Mutating a nanobody against a Rhizoctonia solani barrel protein

The target was the stress-response A/B barrel domain-containing protein from Rhizoctonia solani.

Target sequence: MIIHCVLFKINDGDEEYKKKIRAAIEAALRAVPTISKEAEFGPPISLGDSKEYDFALIARFPDRTALDAYAKDPKHEEAKEKVIYPNVKREETIVYDLEYGANSEA

Starting nanobody, numbered sequentially along the chain: EVKLVESGGGLVQPGGSLRLSCAASGSISNLPIMGWYRQTPGKQRDLVADILNSGYTTYGDSVKGRFTISRDNTKNTVYLQMNSLKPEDTAVYYCYGLARGGAEYWGQGTQVTVSS

Every structure and every verdict on binding here was computed, and none was measured in an experiment.

The first variant changed G to K at position 101, in the binder's CDR3, and was expected to be a much stronger binder. Glycine had only grazed target D14, whereas lysine lay against D12 and G13 in the same loop. The backbone of binder G102 also gained a hydrogen bond to D14, and binder D50 packed against target K20. A long, positive side chain plausibly suited this acidic loop. The variant became the running best.

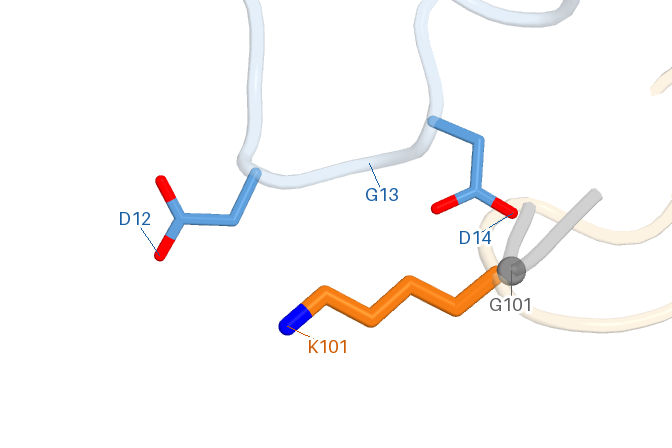
G to K at position 101 beside target D12, G13 and D14, with the old side chain in gray, the new one in orange and target residues in blue. Dashes in these pictures mark polar contacts in a single prediction; only those that persist from model to model count as bonds in the text.

Changing P to R at position 32, in CDR1, came out far behind in the prediction. Both residues rested against target Y17, while packing on target K20 passed from binder D50 to L98. These small shifts hardly explained the loss, although proline's rigid ring may have helped to hold the loop in shape. P32 was kept.

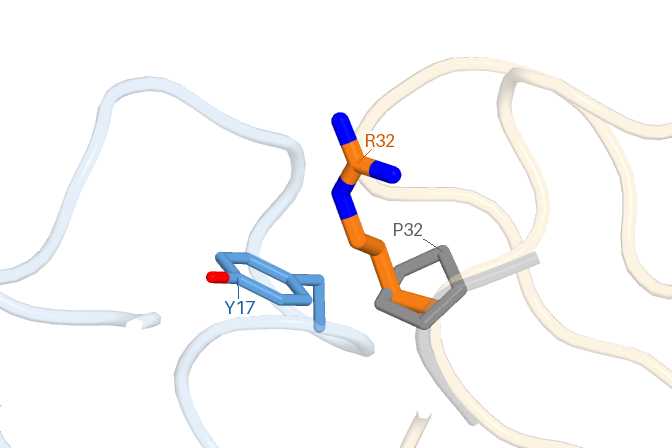
P to R at position 32, with target Y17.

The mutation of I to Y at position 33, also in CDR1, left the score about level. Tyrosine packed on target K20 as isoleucine had. Binder Y56 and L98 picked up contacts with target E78 and K20, respectively, but D50 lost its salt bridge and packing with K20, and Y56 lost its hydrogen bond to the backbone of target A28. Gains and losses may have cancelled, and I33 stayed.

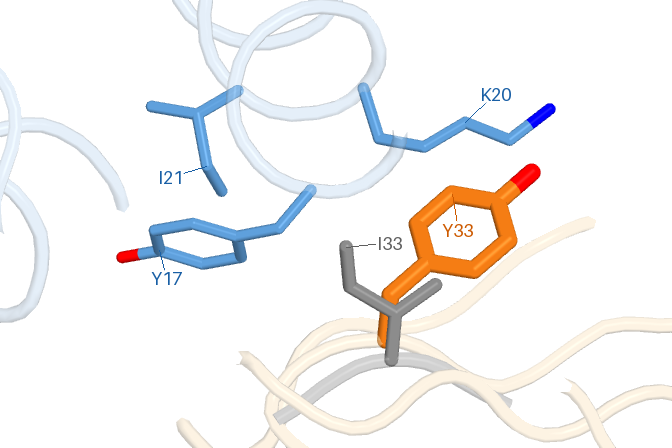
I to Y at position 33, with target Y17, K20 and I21.

A variant combining R to K at position 100 with K to G at position 101 was far inferior by the score. K100 preserved arginine's packing on target Y17 and its backbone-to-backbone hydrogen bond with D14. Restoring glycine, however, removed the contacts with target D12 and G13, along with the G102 hydrogen bond and D50 packing. Undoing the earlier gain could account for much of the drop, so the effect of K100 itself was unclear.

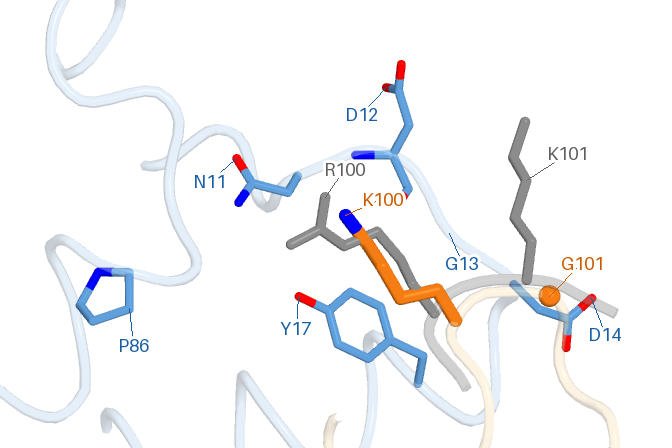
R to K at position 100 and K to G at position 101, with target N11, D12, G13, D14, Y17 and P86.

Pairing P to R at position 32 with Y to F at position 56, in CDR2, made no real difference to the prediction. R32 again lay on target Y17. F56 gave up tyrosine's hydrogen bond to target A28 and its contact with K82, and settled against A24, A27, A28 and V83. Since R32 alone had been so costly, phenylalanine may have compensated for it. The running best was unchanged.

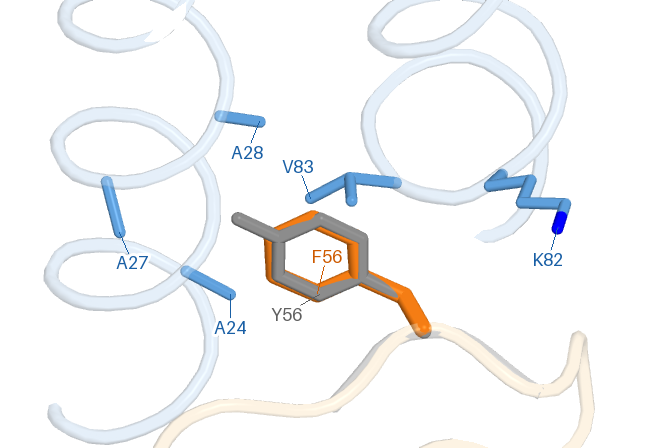
Y to F at position 56, with target A24, A27, A28, K82 and V83.

With S changed to W at position 54, in CDR2, the nanobody was expected to be a much weaker binder. Serine had nestled against target K82 and hydrogen-bonded to its backbone. The variant could not be placed on the target with confidence, so its contacts were unknown. Tryptophan lacks the hydroxyl and was probably too bulky for so close an approach.

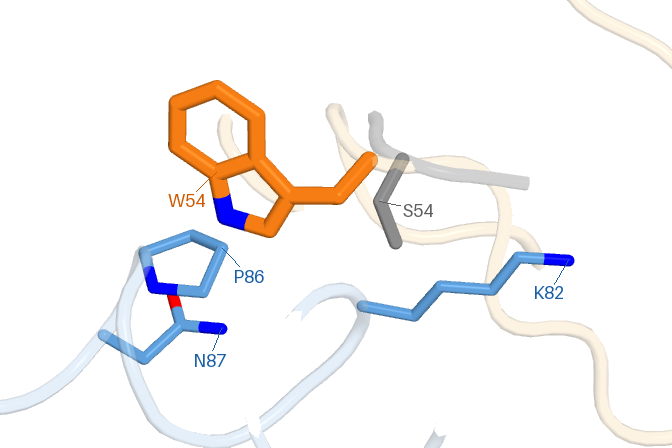
S to W at position 54, with target K82, P86 and N87.

Replacing R with Y at position 100 was expected to hurt badly. Arginine had lain on target Y17 while its backbone paired with that of D14, and no reliable binding arrangement emerged for tyrosine. A stiff, neutral ring may have been a poor substitute for a flexible, positive side chain beside the acidic loop.

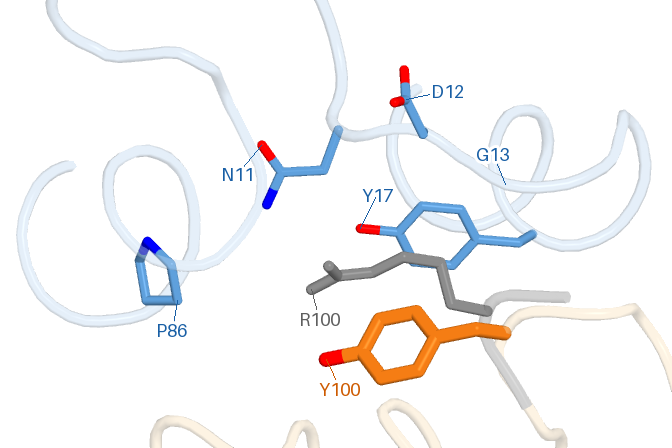
R to Y at position 100, with target N11, D12, G13, Y17 and P86.

The double mutation of I to W at position 33 and L to I at position 52 fell far behind in the prediction. I33 had touched target K20, and L52, in CDR2, had touched V83. The variant's position on the target was uncertain. Tryptophan's bulk or isoleucine's branch near the backbone might have disturbed the fit against the target's helices, but their effects could not be separated.

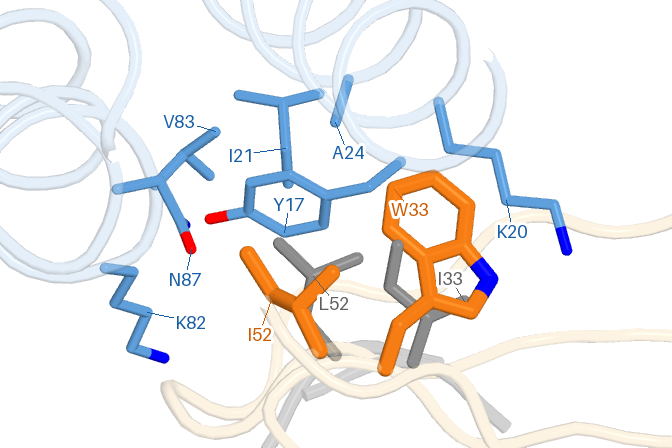
L to I at position 52 and I to W at position 33, with target Y17, K20, I21, A24, K82, V83 and N87.

Two CDR3 mutations, L to R at position 98 and R to M at position 100, together gave a design expected to bind much more weakly. L98 had packed against target E16 and Y17, with R100 also on Y17. No dependable model of the complex resulted. The pair retained an arginine in the loop, which suggested that net charge alone was not enough, though neither mutation could be blamed individually.

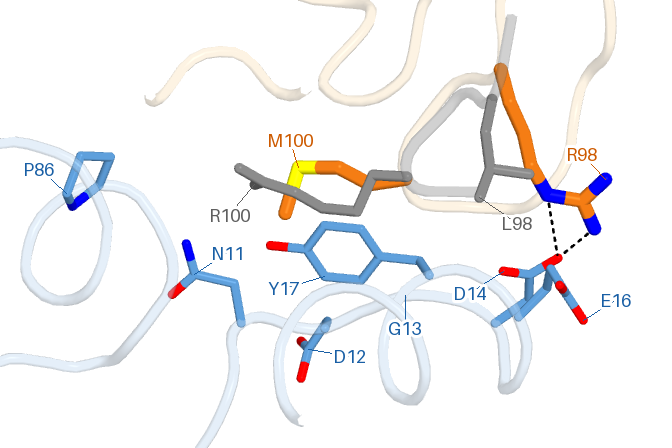
R to M at position 100 and L to R at position 98, with target N11, D12, G13, D14, E16, Y17 and P86.

Switching K to E at position 101 was inferior by the score. Glutamate left target D12 and G13 and only brushed D14, and the hydrogen bond from the binder's G102 backbone to D14 disappeared. Repulsion between glutamate and the two aspartates was a reasonable explanation, and lysine was retained.

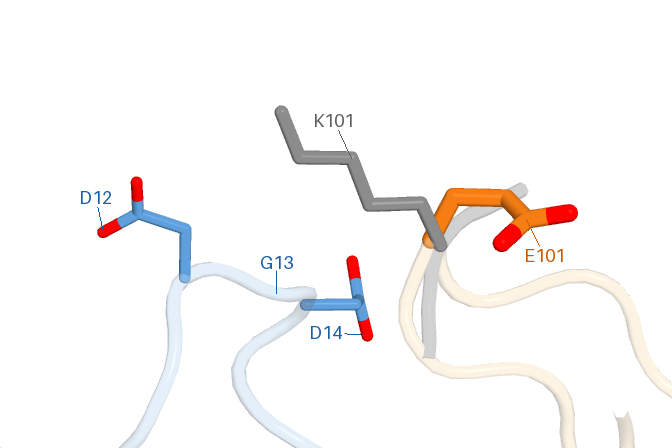
K to E at position 101, with target D12, G13 and D14.

The prediction put a variant with L to A at position 52 and R to N at position 100 far behind. It yielded no trustworthy binding geometry. Both mutations shortened side chains that had reached the target, L52 to V83 and R100 to Y17. Lost packing at either site, or the lost positive charge, could have been responsible.

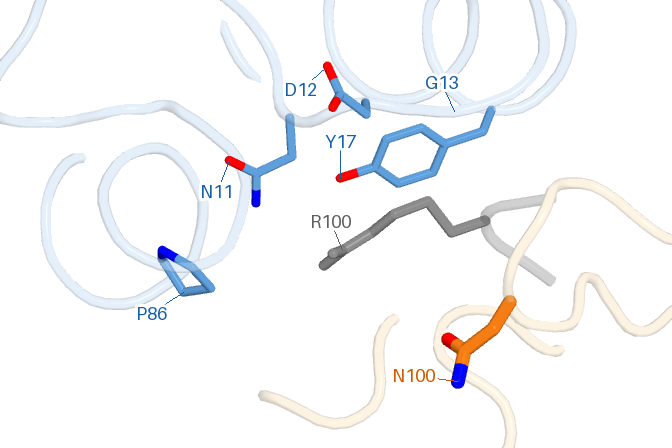
R to N at position 100, with the variant laid onto the earlier design's pose beside target N11, D12, G13, Y17 and P86.

On its own, R to I at position 100 was expected to give a weaker binder. Isoleucine kept both the packing on target Y17 and the backbone hydrogen bond with D14, so these contacts did not explain the decline. As with tyrosine, the missing ingredient may have been arginine's flexible reach and charge near the acidic loop.

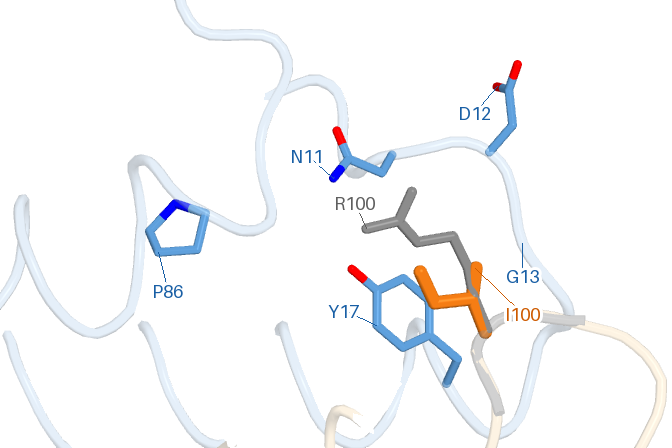
R to I at position 100, with target N11, D12, G13, Y17 and P86.

Made alone, Y to F at position 56 came out ahead in the prediction. Tyrosine had contacted target A28, K82 and V83 and hydrogen-bonded to the A28 backbone. Phenylalanine lost that bond and K82, but added A24 and A27. This helical patch of alanines and valine is nonpolar, and covering it with a plain ring was apparently worth more than the hydroxyl's bond. F56 joined K101 in the running best.

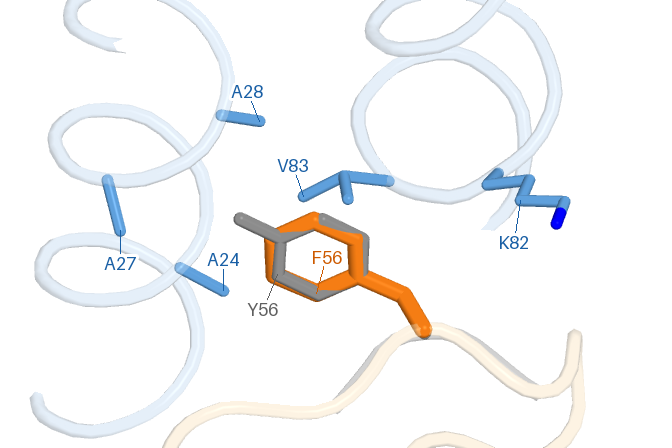
Y to F at position 56, with target A24, A27, A28, K82 and V83.

The mutation of K to S at position 101 was expected to hurt. Serine made only glancing contact with target D14, and both the packing on D12 and G13 and the G102 hydrogen bond were lost. An unfavorable approach of binder E104 to target E16 also vanished, without rescuing the variant. Because neutral serine fell short too, lysine seemed to offer more than the mere absence of a negative charge.

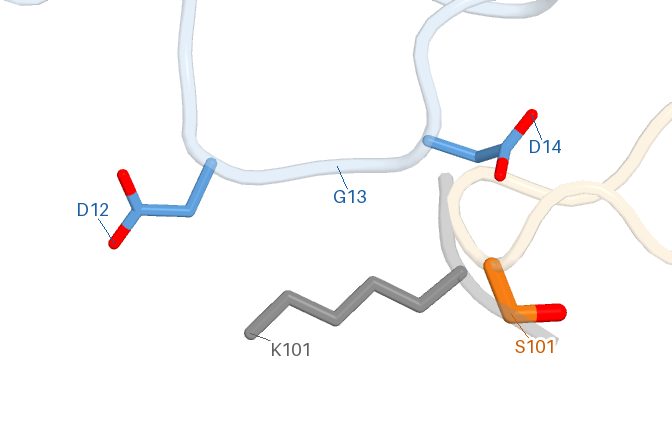
K to S at position 101, with target D12, G13 and D14.

Exchanging A for R at position 99, in CDR3, was expected neither to help nor to hurt. Each residue scarcely reached target Y17, although binder I33 gained a contact with it. An extra positive charge seemed to be of little use without a partner close by, and A99 remained.

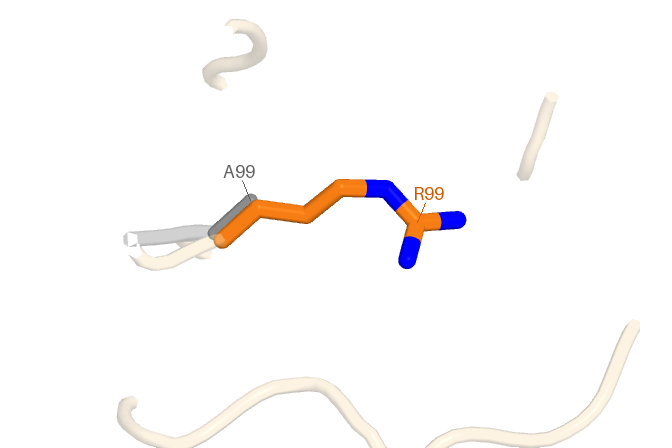
A to R at position 99, with no target residue close enough to be drawn.

A variant with N to R at position 53, in CDR2, came out behind in the prediction. Neither residue held a lasting contact with the target. Elsewhere, binder P32 lost its packing on target Y17, and framework residue Y96 lost a hydrogen bond to target K20. The effect was presumably indirect, perhaps through the shape of the loops, and N53 was kept.

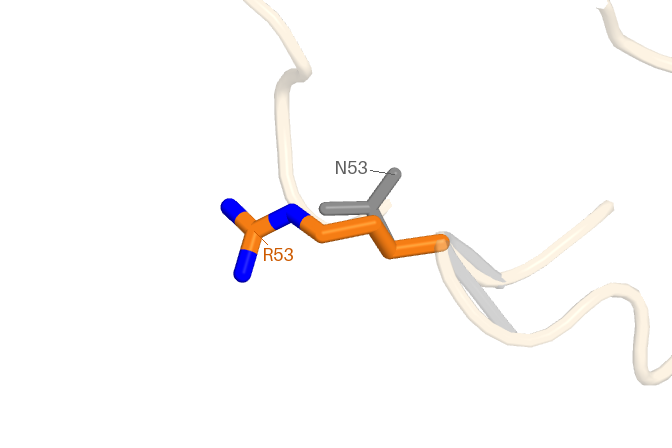
N to R at position 53, with no target residue close enough to be drawn.

Changing T to A at position 57 and T to V at position 58, both in CDR2, was superior by the score. Position 57 had no persistent target contact either way. T58 had only skimmed target A27, whereas V58 packed on A24, plausibly extending the nonpolar contact beside F56, though neither mutation was tested alone. The hydrogen bonds from binder Y96 to target K20 and from G102 to D14 were lost, so neither seemed essential, and the like-charge approach of E104 to target E16 was relieved. Both mutations were carried forward.

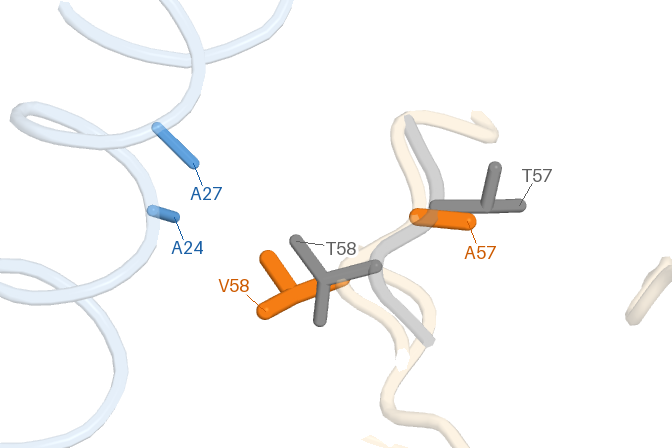
T to V at position 58 and T to A at position 57, with target A24 and A27.

That variant, carrying F56, A57, V58 and K101, was the best overall. Its interface was modelled with confidence, and it was expected to be a much stronger binder than the starting nanobody.

Final sequence: EVKLVESGGGLVQPGGSLRLSCAASGSISNLPIMGWYRQTPGKQRDLVADILNSGFAVYGDSVKGRFTISRDNTKNTVYLQMNSLKPEDTAVYYCYGLARKGAEYWGQGTQVTVSS

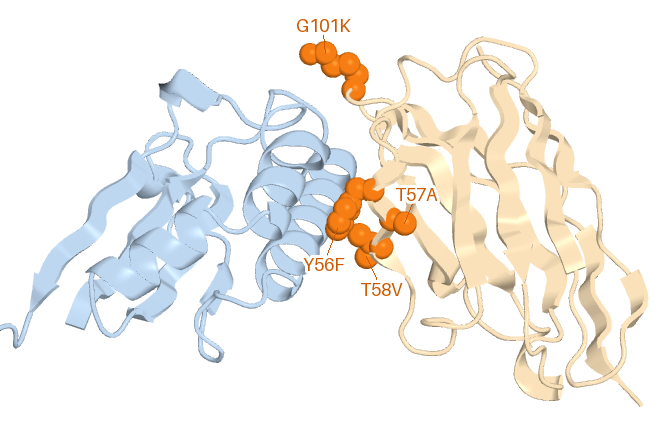
The whole final complex, with the target in pale blue, the binder in pale orange and side chains that differ from the start as orange spheres.

The predictions favored a binder that matched each part of the site with its own chemistry. At the target's acidic loop, from N11 to D14, they favored long, positive side chains at binder positions 100 and 101. In the final model, R100 packed on N11, D12 and Y17 and hydrogen-bonded to the backbones of D12 and D14. Lysine outperformed glycine, serine and glutamate at 101, although its packing was not among the final model's main contacts.

On the nonpolar patch of target A24, A27, A28 and V83, the predictions favored hydrophobic side chains: L52, F56 and, less certainly, V58. Between these regions, binder P32 and L98 covered target Y17, while I33, a hydrogen bond from Y37 and a salt bridge from D50 engaged target K20. Small, polar S54 bonded to the backbone of target K82.

The predictions argued against replacing R100, shortening K101 or reversing its charge, and placing tryptophan at 54 or arginine at 32 or 53. Positive charge was favored where it could reach the acidic loop, and brought no gain at the other positions tried.